Interviewer: The surface this nanobody covers is a mostly helical patch near the N-terminus of a TetR family transcriptional regulator from Pseudidiomarina. Numbering is sequential along each chain, without an antibody scheme.

The target sequence is: MVRRTKADALETRSALLDAAEQLFSEQGVTNTSMMQVAEAANMTRGAIYHHFKNKLDLIDSLMERVRLPVDEMRCQVQANSPNNPLEQITLRSQKFIRHAHDDPHTRALVEILLHKCEYVDDVLPIKTRHLTGRNECITDVQQLFELAIEKQQLPKSVKPHAATVGLFSLIDGLMYNWLLDKDYFDLLSVAEQSIQAYLNGLARKA

The starting nanobody is: QVQLVESGGGLVQVGGSLRLSCVVSGSIKILLNLGWYRQAPGKRREMVADILLNGRANYAGSVKGRFTISRDNAKKTSYLQMNNVKPEDTGVYYCRLRNAKSYWGQGTQVTVSS

Predicted structure:
């Protein structure tokens, strides 16, 4: 048996993640075994358990793989519009949806989390991990809503937490329904209209 | 090494039928997504049909109801049954295996004549 180098180990890990992503997307998390992932990547049981403890670890690694590009987009929007919190909210929402629409790994992860996880039994910890990440994003965007009110871009009657939860629910609902039938509507054009209508509604005086 | 070999292409008259086969050889134990793609002259390669490990099949709208994809896991083979063929079905048909990365066959020509 040839001893693996660090570069070979990273290649093996990546191949296992790609196989897991495909299996989870095609047949769901519950219906996918660690052994199926290893076999799809043409690897042994020993190989997969060397890199990953269980399916939660696979999902965590898939989330991590997608997280860096999303963080970069957030930073770019902040750098380009540092004094305009409402514009930051708008652009971050639009760019995230476009990225989930265009990037195969992000699209696959979103589909897995929204449509291919039953949040019961051994899959339940995936729900907790997903909620932790979502709630961090909600806290961050809520601060932008608070700043938008302070800068009089939105009226004081807007409740920042409720506004943020509403926005996230709108985005999740659009992606959820689009992934069920991608040909039924144009995600990008409907999201642009829906997000703008939502934010315009919040901007109206009570 | 993984190798895909198509067979069954050729000349077929409009309204006729043709069956393509693709045999996958090599060390891979499980075949996830088996598919057929086609490329007409001057056009991009497009999906025709694929079939998942669990037997669920997907079809392009242009072939739905006329083509049927199936698989035999013991023989590591996928089949594309082409019925009621039309001139627009002319092109090079490629077998694809997607097990994380893609493996492609060399292609087989299908020509629909009037």
């Amino acid at each position: 048996m040839v001893r693996r180098t660090k570069a070979d180990a990273l290649e093996t890990r990546s191949a296992l993640l790609d196989a897991a992503e495909q299996l989870f997307s095609e047949q769901g998390v519950t219906n996918t075994s660690m052994m199926q992932v290893a076999e799809a990547a043409n690897m042994t049981r020993g190989a997969i358990y060397h890199h990953f403890k269980n399916k939660l670890d696979l999902i965590d690694s898939l989330m991590e793989r997608v997280r860096l590009p999303v963080d970069e987009m957030r930073c770019q929007v902040q750098a380009n519009s540092p004094n305009n919190p409402l514009e930051q909210i708008t652009l971050r929402s639009q760019k995230f949806i476009r990225h989930a629409h265009d990037d195969p790994h992000t699209r696959a992860l979103v589909e897995i989390l929204l449509h291919k996880c039953e949040y019961v039994d051994d899959v339940l910890p995936i729900k907790t991990r997903h909620l932790t990440g979502r709630n961090e994003c909600i806290t961050d965007v809520q601060q932008l809503f608070e700043l938008a009110i302070e800068k009089q871009q939105l009226p004081k009657s807007v409740k920042p937490h409720a506004a943020t939860v509403g926005l996230f629910s709108l985005i999740d609902g659009l992606m959820y329904n689009w992934l069920l039938d991608k040909d039924y509507f144009d995600l990008l054009s409907v999201a642009e209209q829906s997000i703008q209508a939502y934010l315009n509604g919040l901007a109206r005086k009570a | 090494q993984v190798q895909l070999v198509e067979s069954g292409g050729g000349l077929v008259q409009v309204g006729g039928s043709l069956r393509l086969s693709c045999v996958v050889s090599g060390s891979i134990k499980i075949l996830l997504n088996l598919g057929w793609y086609r490329q007409a002259p001057g056009k991009r390669r497009e999906m025709v049909a694929d079939i998942l490990l669990n037997g669920r099949a997907n079809y392009a709208g242009s072939v739905k109801g006329r083509f049927t994809i199936s698989r035999d896991n013991a023989k590591k083979t996928s089949y594309l049954q082409m019925n009621n063929v039309k001139p627009e079905d002319t092109g090079v048909y490629y077998c694809r295996l997607r097990n994380a990365k893609s493996y492609w066959g060399q292609g087989t020509q299908v020509t629909v004549s009037s």

What does that surface offer?

Designer: It mixes small and nonpolar residues (A19, L23, A40) with acids (D18, E26, E39), glutamines (Q22, Q27, Q36) and a loop residue, N42. All structures and outcomes here are computed, and none has been checked by experiment.

Interviewer: What happens with N99M, in the binder's CDR3?

Designer: Computed binding goes down sharply. N99 hydrogen-bonds to the backbone of target A40, and the mutant has no reliable placement. Methionine lacks the amide that probably secures this loop.

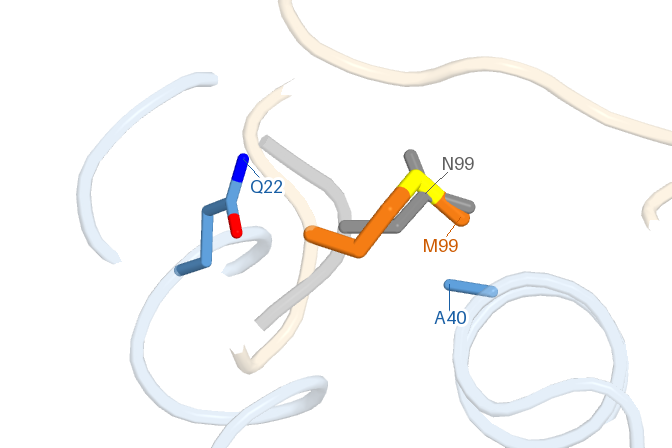
N99M overlaid on the parent's pose near target Q22 and A40, with the old side chain gray, the new one orange and target residues blue. In every panel, a dashed line is a polar contact in that particular model; the description keeps to bonds found in a majority of the models.

Interviewer: And S27E, in CDR1?

Designer: Predicted affinity hardly moves. Serine hydrogen-bonds to target N42, and glutamate keeps a link through a backbone hydrogen bond. The parent sequence, meaning the best so far, stays.

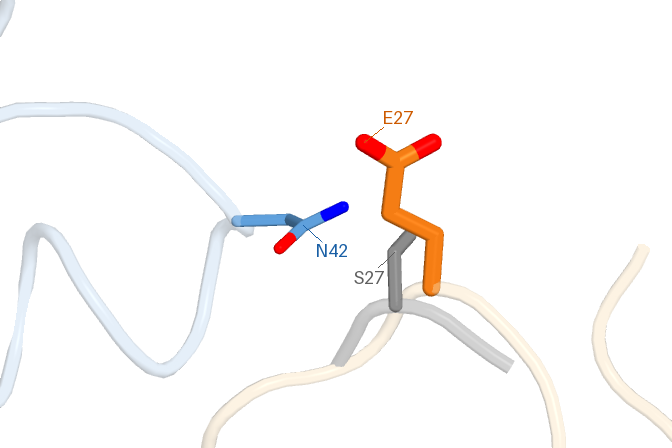
S27E beside target N42.

Interviewer: What about N33Y, also in CDR1?

Designer: It is predicted to destabilize the complex severely. N33 only grazes target Q22 and E26, yet tyrosine leaves the binding mode uncertain. Perhaps there is no room for a ring.

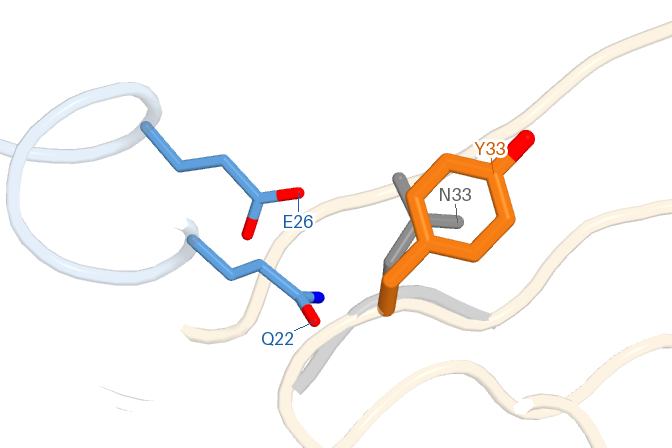
N33Y overlaid on the parent's pose near target Q22 and E26.

Interviewer: How do N99Y and A100H fare together?

Designer: They come out far behind in the prediction. In the parent, N99 bonds to target A40, while A100 rests against target D18 and A19 and makes a backbone hydrogen bond to Q22. The mutant finds no dependable fit. Two rings may crowd CDR3, but their effects cannot be separated.

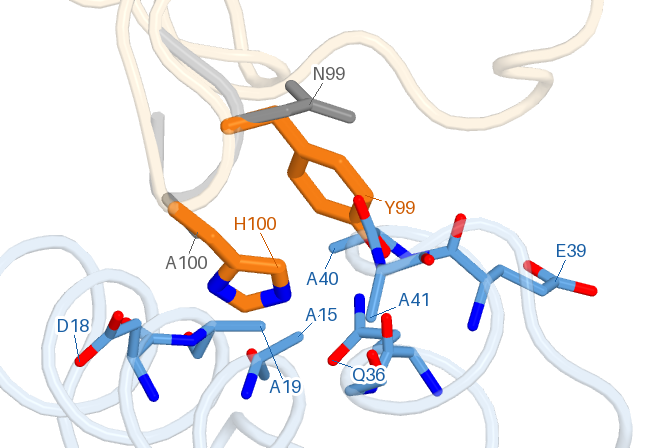
N99Y and A100H overlaid on the parent's pose near target D18, A19 and A40.

Interviewer: What does L52I do in CDR2?

Designer: Predicted binding is stronger, and this becomes the parent sequence. Both side chains lie against target E26, so that contact does not explain the gain. Isoleucine's branching near the backbone may suit the local shape.

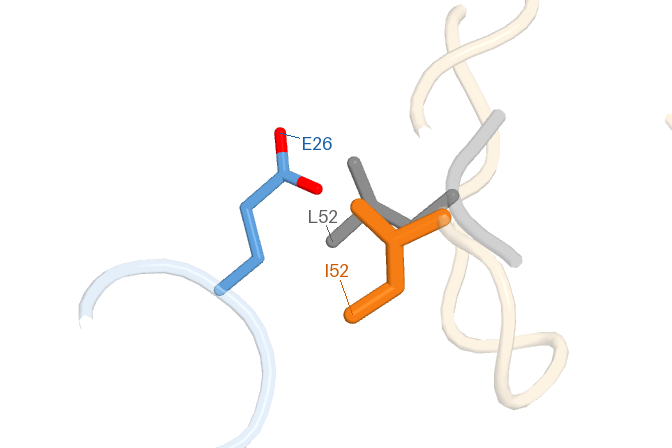
L52I beside target E26.

Interviewer: And S27F on that parent?

Designer: Computed binding is essentially level, so the parent stays. Serine's bond to target N42 gives way to a backbone hydrogen bond. Binder K29 gains a backbone bond to N42 too, while binder N99 loses its bond to target A40. These shifts may offset each other.

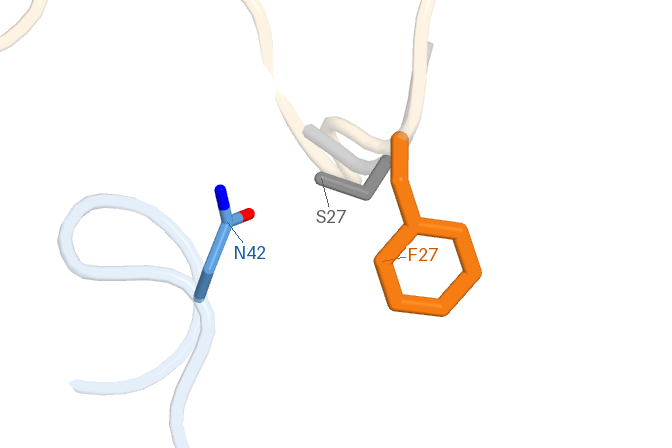
S27F beside target N42.

Interviewer: What comes of N33D?

Designer: Predicted affinity falls steeply. In this parent, N33 hydrogen-bonds to target E26, whereas the mutant cannot be placed with confidence. Aspartate is similar in size, but cannot donate that bond and probably repels the glutamate.

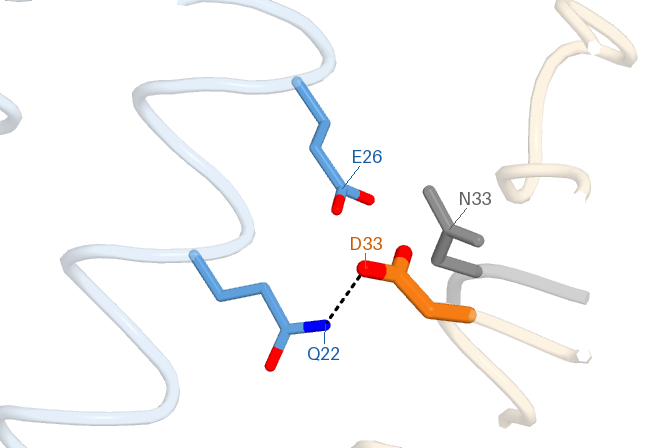
N33D near target Q22 and E26.

Interviewer: How about L53P, in CDR2?

Designer: Predicted binding is much weaker. L53 only brushes target L23, Q27 and Q36, so lost contacts hardly explain why the docking becomes unreliable. Proline may distort the loop.

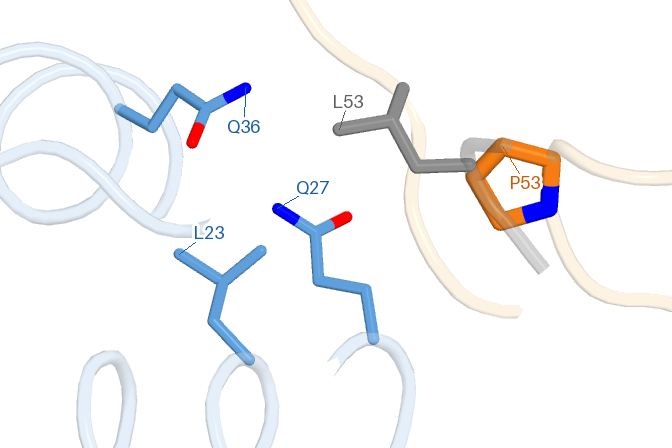
L53P near target L23, Q27 and Q36.

Interviewer: What follows from R98Y, in CDR3?

Designer: Computed binding drops a long way. R98 lies against target Q22, makes a backbone hydrogen bond to it and forms a salt bridge with target E26. With tyrosine, no trustworthy arrangement emerges, plausibly because a neutral ring replaces neither the charge nor the flexible reach.

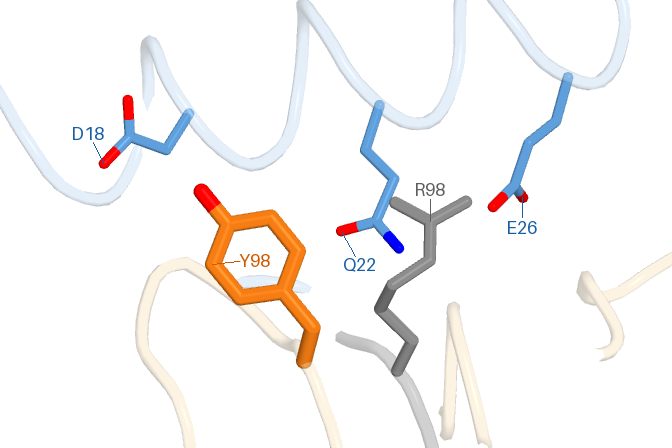
R98Y near target D18, Q22 and E26.

Interviewer: And L53E?

Designer: This also lands far behind in the prediction. Leucine's light contacts with target L23, Q27 and Q36 give way to an ill-defined complex. An acid near target E26 may be unwelcome, or, considering the proline result too, leucine may support the loop's shape.

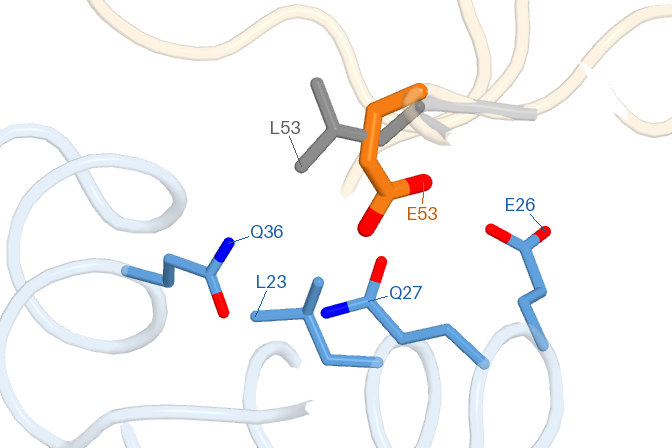
L53E overlaid on the parent's pose near target L23, E26, Q27 and Q36.

Interviewer: What is the result of L32H, in CDR1?

Designer: The mutation is predicted to destabilize the complex greatly. L32 nestles against target Q22, L23 and A40, and histidine yields no convincing fit. A flat, polar ring probably suits this largely nonpolar spot poorly.

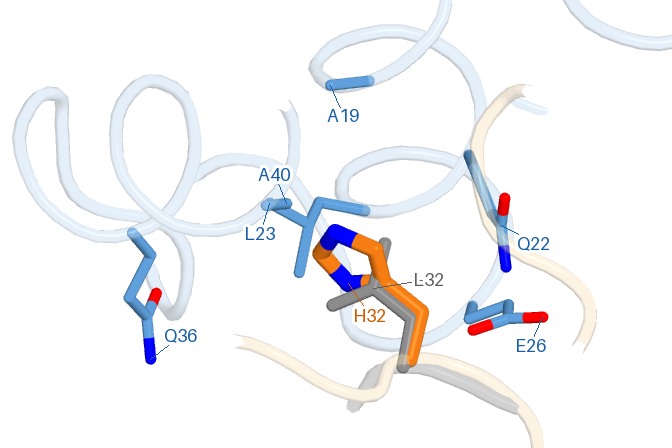
L32H overlaid on the parent's pose near target Q22, L23 and A40.

Interviewer: This step combines S27T with R56Q, in CDR2. How does it go?

Designer: Predicted affinity rises, and both mutations join the parent sequence. Threonine keeps serine's hydrogen bond to target N42. R56 bonds to the backbone of target E26 but sits near the positively charged target K116, while glutamine makes no consistent contact. Easing that repulsion may outweigh the lost bond, though neither mutation is tested alone.

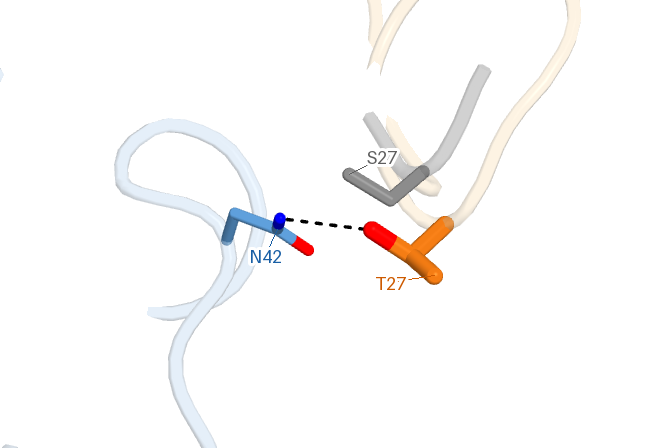
S27T beside target N42.

Interviewer: What about T27E with I30V, in CDR1?

Designer: Computed binding goes down, so the parent stays. Threonine's bond to target N42 becomes a backbone bond. I30 touches target Q36, E39 and A40, but the shorter valine reaches only E39, and binder I28 loses contact with N42. Since glutamate at 27 is neutral in an earlier step, valine is the likelier cause, though it is not isolated.

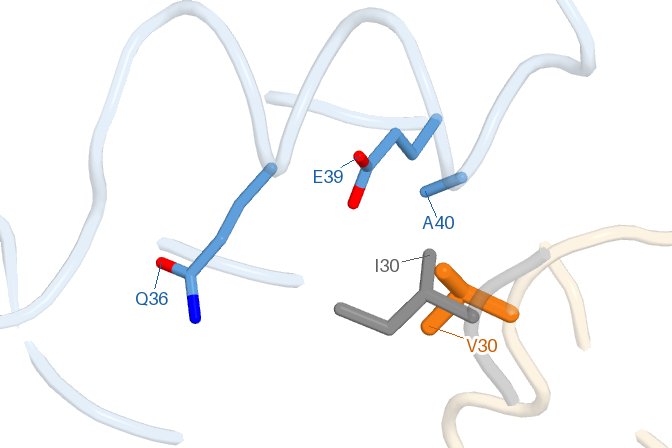
I30V near target Q36, E39 and A40.

Interviewer: And L32K?

Designer: Predicted binding is far weaker. Leucine's fit against target Q22, L23 and A40 is replaced by an uncertain placement. Burying a charge there is probably costly, consistent with the histidine result.

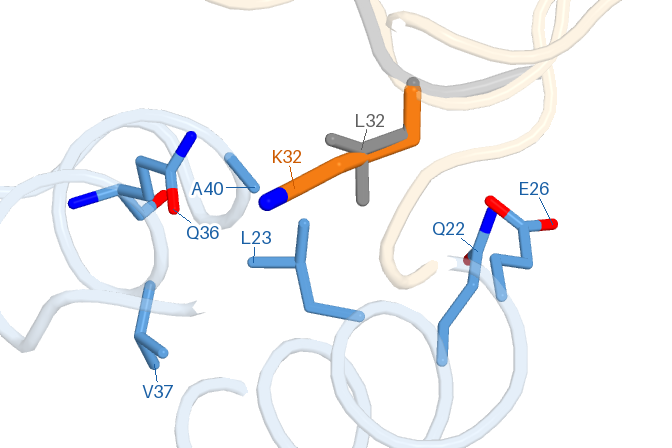
L32K overlaid on the parent's pose near target Q22, L23 and A40.

Interviewer: How does N33D fare on the current parent?

Designer: Again, predicted affinity falls sharply. Here N33 only skims target Q22 and E26, yet aspartate still leaves the docking unresolved. That suggests the charge near E26 matters more than a lost hydrogen bond.

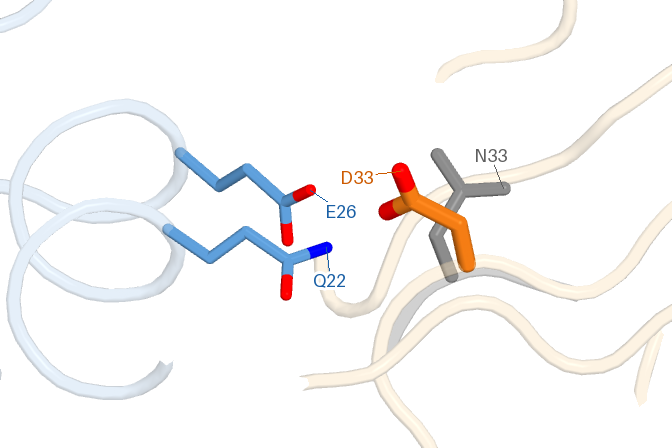
N33D in the current parent, near target Q22 and E26.

Interviewer: What does I28F do in CDR1?

Designer: It is predicted to stabilize the complex and is carried forward. Isoleucine rests against target N42, while phenylalanine also reaches A40. The broader ring probably covers more of the place where helix meets loop.

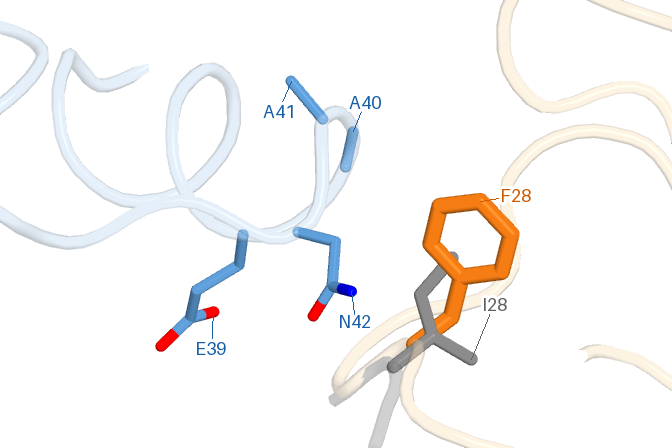
I28F near target E39, A40, A41 and N42.

Interviewer: And L53P together with R98K?

Designer: The pair comes out far behind in the prediction. Proline loses leucine's faint contacts with target L23, Q27 and Q36. Lysine keeps arginine's packing and backbone bond with target Q22, but loses the salt bridge to E26. L53P is already damaging alone, so lysine's share is unknown.

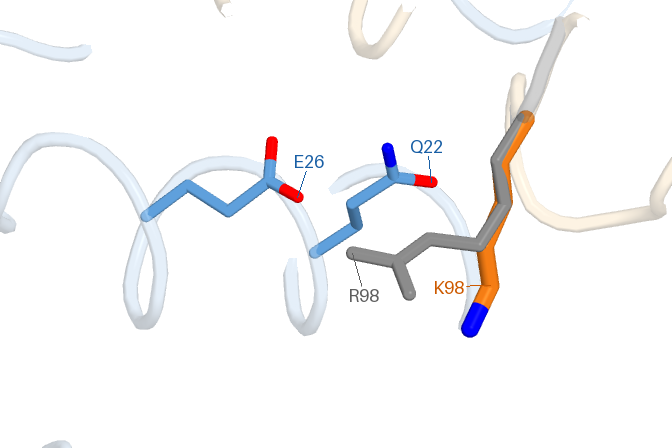
R98K near target Q22 and E26.

Interviewer: What happens with L32F and N99M?

Designer: Computed binding goes down heavily. The parent has L32 against target Q22, L23 and A40, and N99 bonded to the A40 backbone, while the mutant has no credible placement. Phenylalanine may be too bulky, but N99M alone could account for the loss.

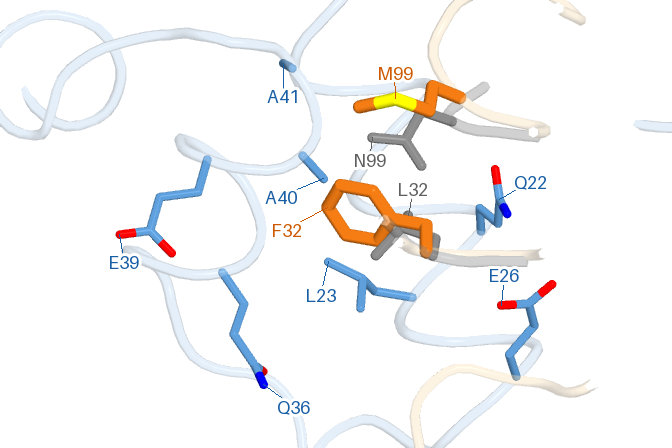
L32F and N99M overlaid on the parent's pose near target Q22, L23 and A40.

Interviewer: Which design is best overall?

Designer: The one carrying S27T, I28F, L52I and R56Q. Its predicted binding is much stronger than that of the starting nanobody, and its interface is modelled with confidence.

Its sequence is: QVQLVESGGGLVQVGGSLRLSCVVSGTFKILLNLGWYRQAPGKRREMVADIILNGQANYAGSVKGRFTISRDNAKKTSYLQMNNVKPEDTGVYYCRLRNAKSYWGQGTQVTVSS

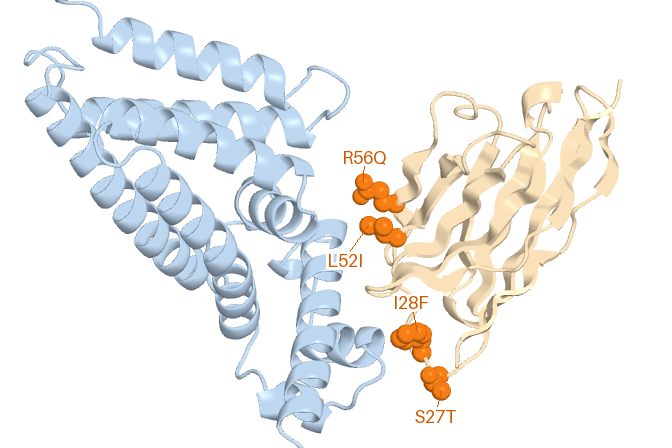
The final complex, with the target pale blue, the binder pale orange and side chains that differ from the start as orange spheres.

Interviewer: So what does this target want from a binder?

Designer: The predictions favor nonpolar side chains around target L23 and A40: leucine at binder position 32, an aromatic ring at 28 and probably isoleucine at 30. Around target Q22 and E26, they favor arginine at 98 for the salt bridge, a small neutral amide at 33 and isoleucine at 52. Asparagine at 99 supplies a hydrogen bond to the target's A40 backbone, with the small A100 beside it.

Binder position 27, next to target N42, is tolerant, and threonine there paired with a neutral residue at 56 does well. The predictions disfavor polar or charged replacements at 32, an acid or ring at 33, proline or glutamate at 53, tyrosine at 98 and giving up the amide at 99. Even binder residues with little target contact, such as N33 and L53, appear hard to replace.